# A nanobody on the helical face of a SiaC family protein

The surface we are looking at is mostly helix, with loops along its edge, and it mixes exposed hydrophobic side chains with charged ones. It belongs to a bacterial SiaC family regulatory phosphoprotein domain-containing protein, and the binder covering it is a nanobody of 122 residues. All the structures and binding outcomes here come from a model, and none is a measurement.

The target: METIIREDTPKTPFVRLDGEKGFVEIKGRSIPENSVDFYKPLIDWIDQYAKSPQENTVINIQLEYFNTSSSKCILDIFKKLELLHKKGHKVQVNWYYEEDDEDMFEAGEDYQSIINLPFKMIEMEE

The starting nanobody: QVQLVESGGGLVQAGGSLRLSCAASGSSISDYVMGWYRQAPGKQRELVAVIFDEDMKAYADSVEGRSTISSDNAKNTVYLQLSSLKPEDTAVYYCNAAPQDSTSPLRADRYWGQGTQVTVSS

Folding the sequences together gives this model.
């Protein structure tokens, strides 16, 4: 399965999709003008990955901030990974937040409360 | 700017049901992602349910299968139906509105109501 790398912009995050390692990374800022269009290739990639997933899948979310439309797309990604977890594949969410960022911390806790996946909440040093 | 007023709380026996309402004014609820949170004494506030649209809703594990979030745009009101209530559901329930198209990097402005008390007796 092809590895996909998308460089970050001021409004969109860096993305790494690595099917051989079972690794997904979303890093930076997510305030795209069209969140559906931005996230659709990631969601399609996850659908393809789910056909022959690795035993272990790790997703790193390291967002400085994201808008509400992105939050819907991120939830959809987590729901697809939740299906893998329910089928017995190991999935780990690493949710990064800066020490003073209450909004990112609360967002991670909100996702953790509605998605049955292991979350590791990781505080970053400033 | 939206203003939110919750109602429908009260004292109920375990196993009972309540319908909470969140009436909005100043803006249409269709411009927001609407949610319900709750806070029990001595605990942190937690998400209960969120509605992005009629096709995309999510519920906390603690209330899944026992709750329904819905909206009525004509009445500018969001509802939370709670059933099979347990003493653990005792909390102040808050309505929350987050703008759908926020591009502010500092924060998505979130609007909160004053809350409505739900008390479940055994």
């Amino acid at each position: 399965m092809e590895t996909i790398i998308r460089e970050d912009t001021p409004k969109t995050p860096f993305v790494r999709l690595d099917g051989e390692k079972g690794f997904v990374e979303i890093k930076g800022r997510s305030i795209p003008e069209n969140s559906v269009d931005f996230y659709k290739p990631l969601i399609d990639w996850i659908d393809q990955y789910a056909k022959s997933p690795q035993e272990n899948t790790v997703i790193n979310i390291q967002l400085e901030y994201f808008n509400t439309s992105s939050s819907k797309c991120i939830l959809d990604i987590f729901k697809k990974l939740e299906l893998l977890h329910k089928k017995g594949h190991k999935v780990q969410v690493n949710w990064y937040y800066e020490e003073d960022d209450e909004d990112m911390f609360e967002a991670g806790e909100d996702y953790q409360s509605i998605i049955n996946l292991p979350f590791k909440m990781i505080e970053m040093e400033e | 700017q939206v203003q939110l007023v919750e109602s429908g709380g009260g004292l109920v026996q375990a196993g009972g049901s309540l319908r909470l309402s969140c009436a909005a004014s100043g803006s249409s609820i269709s411009d927001y992602v609407m949610g319900w949170y709750r806070q029990a004494p001595g605990k942190q506030r937690e998400l209960v349910a969120v509605i992005f649209d009629e096709d995309m809703k999510a519920y906390a594990d603690s209330v899944e299968g026992r709750s329904t979030i819905s909206s009525d745009n004509a009445k500018n009101t969001v509802y939370l139906q709670l059933s099979s209530l347990k003493p653990e559901d005792t909390a102040v329930y808050y309505c929350n509105a987050a703008p759908q198209d926020s591009t502010s990097p500092l924060r998505a402005d979130r609007y909160w109501g004053q809350g409505t008390q739900v008390t479940v007796s055994s």

Residues are numbered sequentially along each chain, not by an antibody scheme. At the start, the binder's CDR2 lies over the target helix bearing S71, K72, L75 and D76. CDR3 meets the target's Y65 and T68, while the framework reaches its E106, D110, S113 and I114. Each candidate is built on the running best and compared with it.

## The base of CDR3 and the CDR2 loop

We begin with A98I, at the base of CDR3, where the alanine only grazes the target's T68. The change is predicted to enhance affinity, and it is carried forward. Isoleucine touches T68 just as lightly, so the contacts don't explain the gain. A branched side chain may help steady the loop.

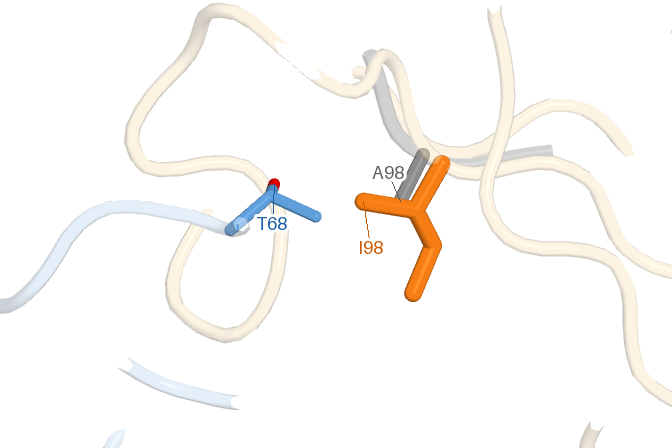
A98I beside the target's T68, with the old side chain gray, the new one orange and target residues blue. The close-ups each come from a single predicted structure, whose polar contacts are dashed; some don't hold up in repeat predictions, and the text doesn't count them.

Next is M56L/Q100K. In CDR2, M56 lies across the target's K72, L75 and D76; in CDR3, Q100 brushes its T68 and S69. Predicted recognition is poorer than in the running best. Leucine no longer reaches D76, lysine only skims T68, and the binder's S102 loses a backbone hydrogen bond to T68. This candidate alone cannot tell us which change is responsible.

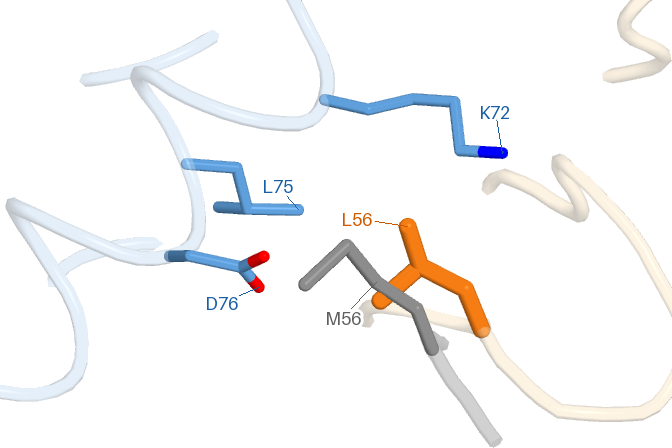
M56L with the target's K72, L75 and D76.

D53L replaces a CDR2 aspartate that forms a salt bridge with the target's K72. Carrying it, the binder is expected to interact far more weakly than the running best. Position 53 now holds K72 only through a backbone hydrogen bond, and the binder's F52 loses touch with S71. Neighboring E54 takes up a salt bridge to K72, but apparently cannot stand in for a negative charge at 53.

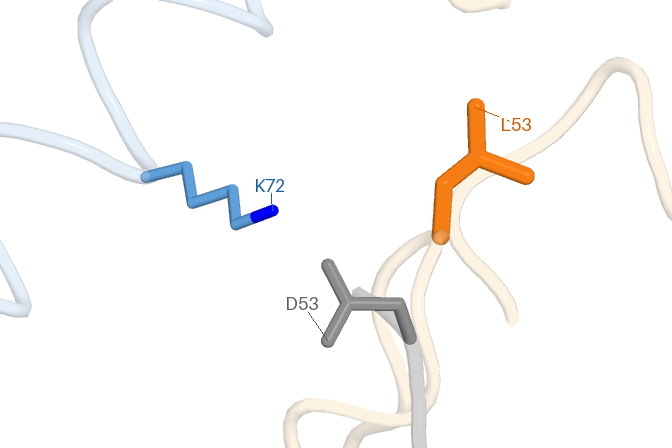
D53L with the target's K72.

Back in CDR3, P99T changes a proline whose backbone hydrogen-bonds to the target's T68. The variant performs worse than the running best in the model. That bond survives, but the binder's S102 trades its backbone bond with T68 for one with N67. Proline restricts the backbone, so it may be helping to set the loop's shape.

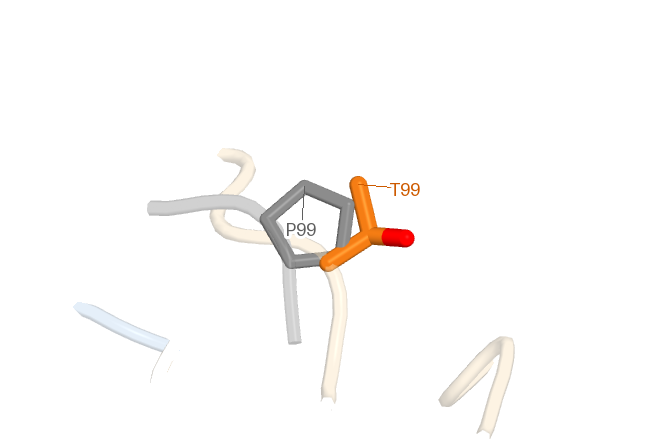
Close-up of P99T, with no target residue near enough to be drawn.

V50Y puts a large aromatic residue in CDR2, where valine makes glancing contact with the target's I114. It is predicted to reduce affinity sharply. The tyrosine hydrogen-bonds to the target's D110, and new bonds appear elsewhere, including salt bridges from the binder's R45 and R107 to the target's E106 and D110. Yet the binder's F52 leaves S71, and S102 loses its bond to T68. The ring may be too bulky to let the surfaces settle together, whatever bonds it adds.

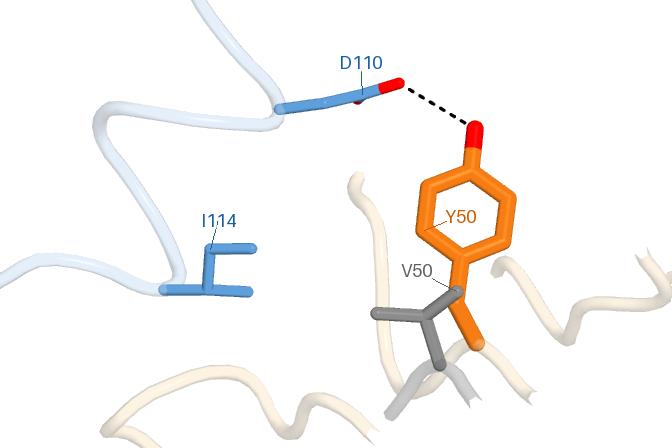
V50Y with the target's D110 and I114.

Now take F52L. This CDR2 phenylalanine rests against the target's S71, K72 and L75. Computed recognition falls below that of the running best. Leucine keeps K72 and L75, with a backbone bond to K72, but gives up S71. The binder's D53 loses its salt bridge, and CDR3 rearranges its hydrogen bonds. A broad ring seems to cover this patch of helix better.

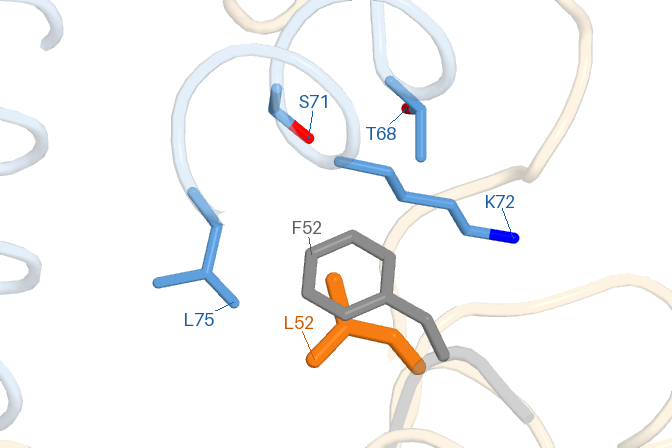
F52L with the target's T68, S71, K72 and L75.

M56I alters the methionine spanning the target's K72, L75 and D76. The modelled interaction is weaker than that of the running best. Isoleucine retains only K72, and the binder's S102 again loses its bond to T68. A shorter side chain that branches near the backbone probably lacks the reach.

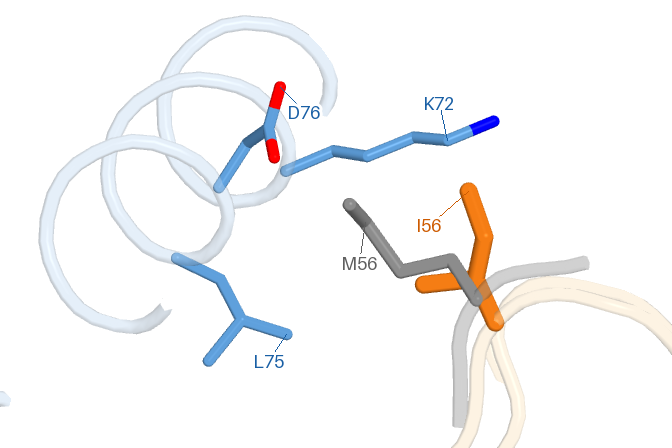
M56I with the target's K72, L75 and D76.

## CDR3 and the target helix around K72

Q100K/L106F changes two CDR3 residues. Q100 lightly touches the target's T68 and S69, and L106 sits against its F66 and D103. The variant is predicted to perform better than the running best, and both changes are kept. Lysine makes the same faint contacts as glutamine. Phenylalanine adds the target's A107, and the binder's R107 gains a salt bridge to D103. Fuller packing is a plausible reason, but neither change is isolated.

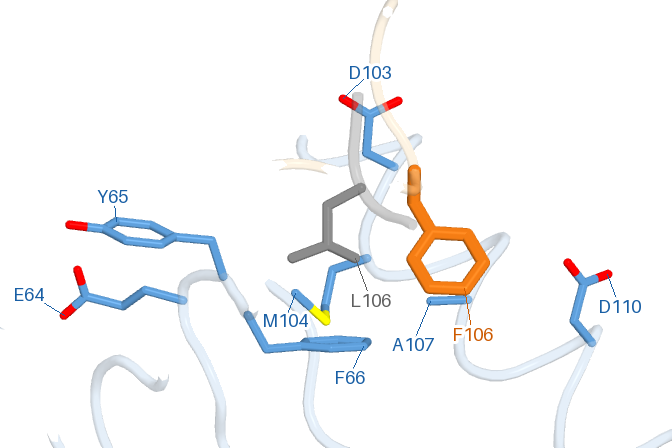
L106F among target residues including F66, D103 and A107.

M56L now comes by itself, with the methionine still lying over the target's K72, L75 and D76. The model makes it a strongly affinity-reducing change. Leucine again falls short of D76, and the salt bridge from the binder's R107 to the target's D103 disappears. Leucine and isoleucine are both hydrophobic, so methionine's advantage is likely its length and flexibility.

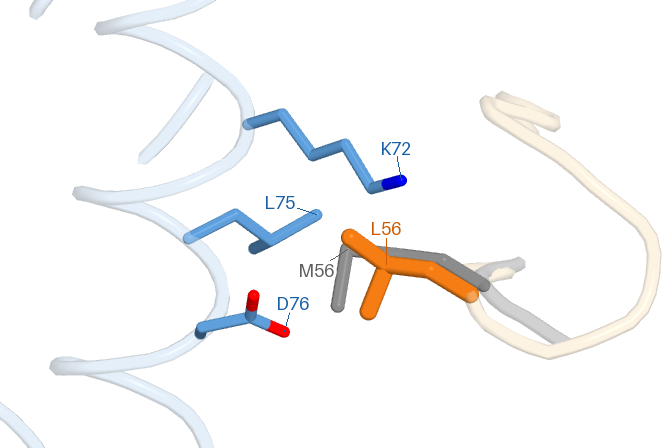
M56L with the target's K72, L75 and D76.

In D53Q/F106K, we replace the aspartate paired with the target's K72 and the ring touching its F66, D103 and A107. Predicted recognition is far poorer than in the running best. Glutamine offers K72 a hydrogen bond in place of the salt bridge. Lysine makes only marginal contact with D103, despite their opposite charges. Lost charge pairing and lost packing could both contribute, and we cannot separate them.

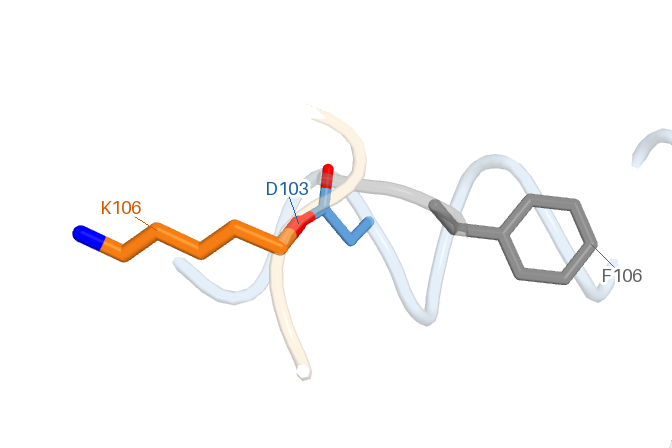
F106K near the target's D103, with the old binder laid onto the new pose.

F52Y adds a hydroxyl to the ring lying on the target's S71, K72 and L75. With it, the binder is expected to interact more strongly than the running best, and the change is carried forward. Tyrosine keeps those contacts and hydrogen-bonds to S71. CDR3 adjusts too: the binder's F106 leaves A107 and gains a backbone bond to F66, S102 switches from T68 to N67, and P105 moves from N67 to Y65. The likely benefit is a polar anchor added without giving up the ring.

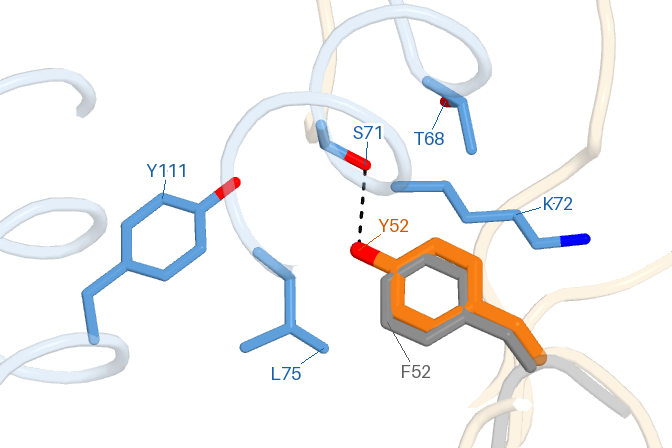
F52Y with the target's T68, S71, K72, L75 and Y111.

F106V shrinks a residue that now touches the target's F66, N67, T68 and S71, with a backbone bond to F66. In the model it performs on par with the running best, so phenylalanine stays. Valine keeps the bond and the contact with F66 but loses the rest. The binder's V33 picks up T68, while its R110 loses a salt bridge to the target's D103. The ring appears dispensable here, perhaps because the hold on F66 survives.

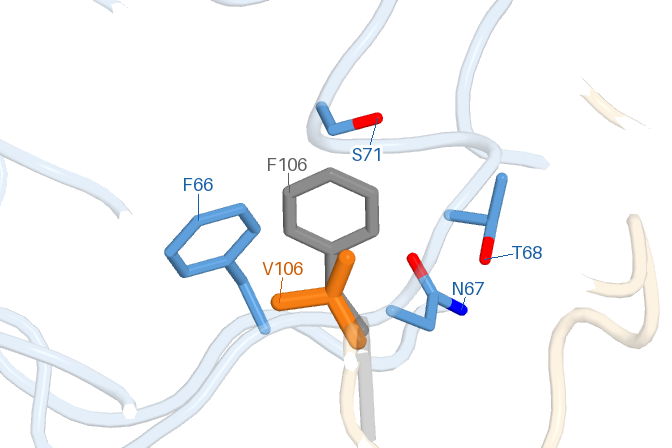
F106V with the target's F66, N67, T68 and S71.

M56L/F106L follows. The methionine by now reaches the target's K79 as well as K72, L75 and D76, and the phenylalanine contacts F66, N67, T68 and S71. The pair is predicted to lower affinity greatly. L106 keeps its backbone bond and touches F66 and T68. L56 loses D76 and K79, and nearby the binder's K57 and A58 let go of K79 and L75. M56L is the likelier cause, given its earlier result alone, though F106L may contribute.

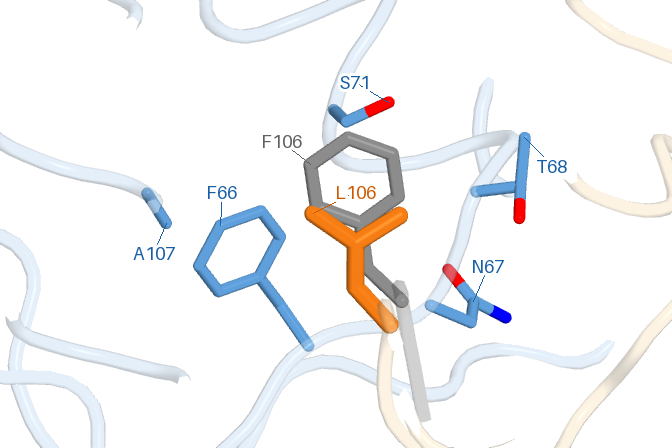
F106L with the target's F66, N67, T68, S71 and A107.

## The target's loops and K72

P105D places a charge in CDR3, where proline leans on the target's Y65. Computed recognition is about equal to that of the running best, and the change is not kept. Aspartate still touches Y65, although the binder's S102 loses its bond to N67. This contact seems not to require proline.

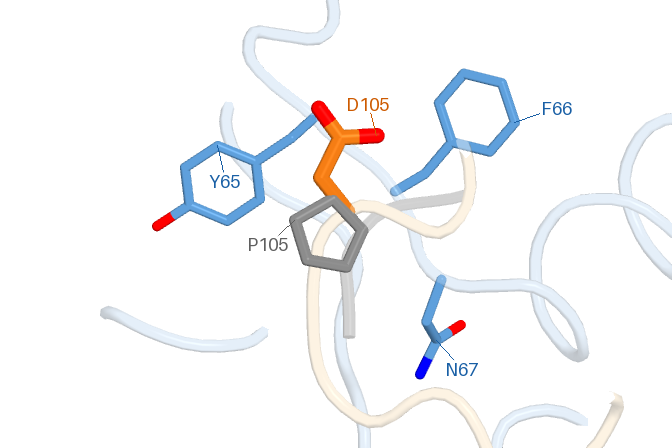
P105D with the target's Y65, F66 and N67.

P105M swaps the same proline, against the target's Y65, for a long hydrophobic side chain. The predicted interaction roughly matches that of the running best, and proline remains. Methionine also lies against Y65, with nothing gained elsewhere. Three quite different residues fare alike, which suggests a tolerant position.

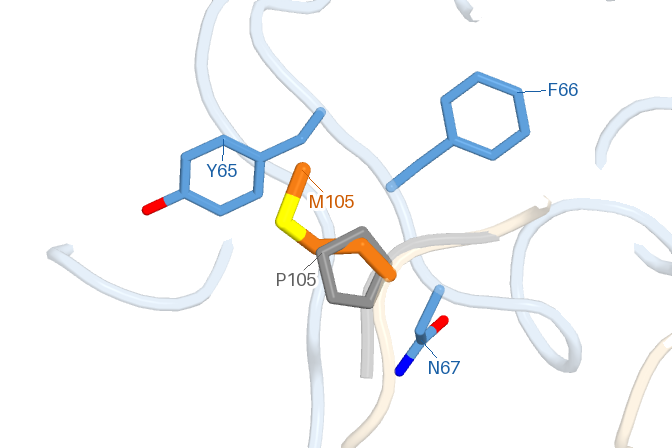
P105M with the target's Y65, F66 and N67.

D53R reverses the charge of the aspartate bridged to the target's K72. The variant is modelled to perform far worse than the running best. Arginine brings a positive charge close to the lysine, and the binder's M56 and A58 lose K79 and L75, respectively. Repulsion probably compounds the loss of the salt bridge.

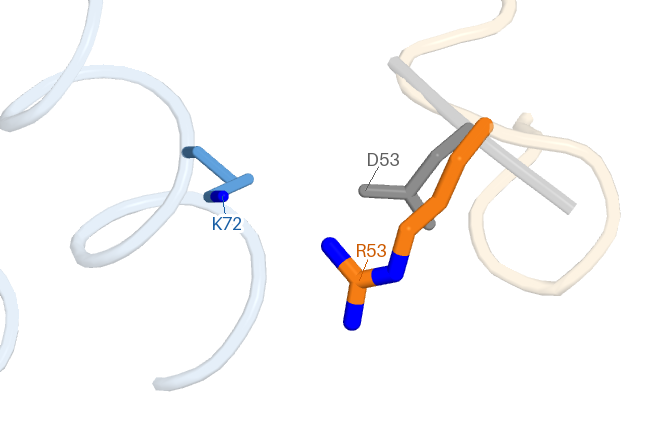
D53R with the target's K72.

S102Y enlarges a CDR3 serine whose backbone hydrogen-bonds to the target's N67. It is predicted to be roughly affinity-neutral and is not adopted. Tyrosine preserves that bond, and also touches and hydrogen-bonds to the target's E33. These added contacts bring no clear benefit, perhaps because water competes for them at the rim.

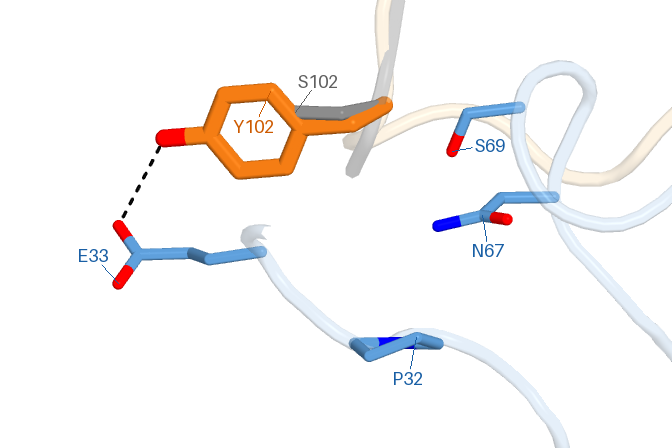
S102Y with the target's P32, E33, N67 and S69.

## The whole interface

The best design overall carries F52Y/A98I/Q100K/L106F. It is predicted to bind far better than the starting nanobody, and the model is confident in its interface.

Its sequence: QVQLVESGGGLVQAGGSLRLSCAASGSSISDYVMGWYRQAPGKQRELVAVIYDEDMKAYADSVEGRSTISSDNAKNTVYLQLSSLKPEDTAVYYCNAIPKDSTSPFRADRYWGQGTQVTVSS

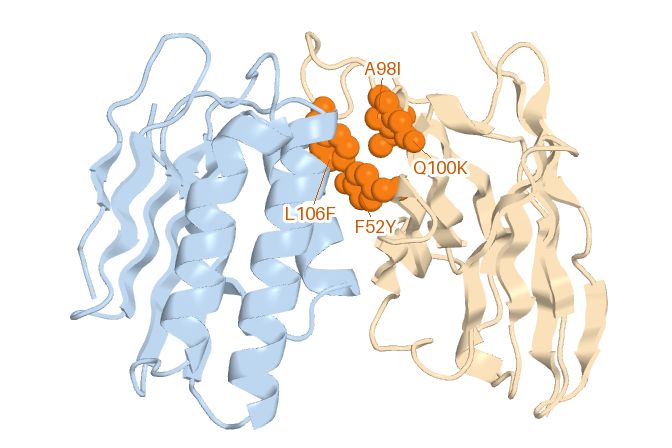
The final complex, with the target pale blue, the binder pale orange and the side chains that differ from the start as orange spheres.

So what does this target want? The predictions are clearest in CDR2. They favor an aromatic ring at binder position 52, preferably tyrosine, to cover the target's K72 and L75 and hydrogen-bond to S71. They favor aspartate at 53, opposite K72, and the long, flexible methionine at 56, stretching along the helix to D76 and K79.

In CDR3, they favor isoleucine over alanine at 98 and proline over threonine at 99. Binder position 106 holds the target's F66 through its backbone and a hydrophobic side chain, with valine doing about as well as phenylalanine. Positions 102 and 105 tolerate the substitutions tried, and lysine at 100 is never assessed alone.

Other contacts support the final model but go untested. The binder's Y37 and L47 meet the target's D110, with L47 also on I114, and the binder's R107 and R110 pair with the acidic patch formed by the target's D103, E106 and D110.

The predictions argue against a neutral or positive residue at 53, a branched replacement at 56, leucine at 52 and a bulky tyrosine at 50. On this surface, they favor a new hydrogen bond when it leaves the CDR2 packing and the charge pair with K72 intact.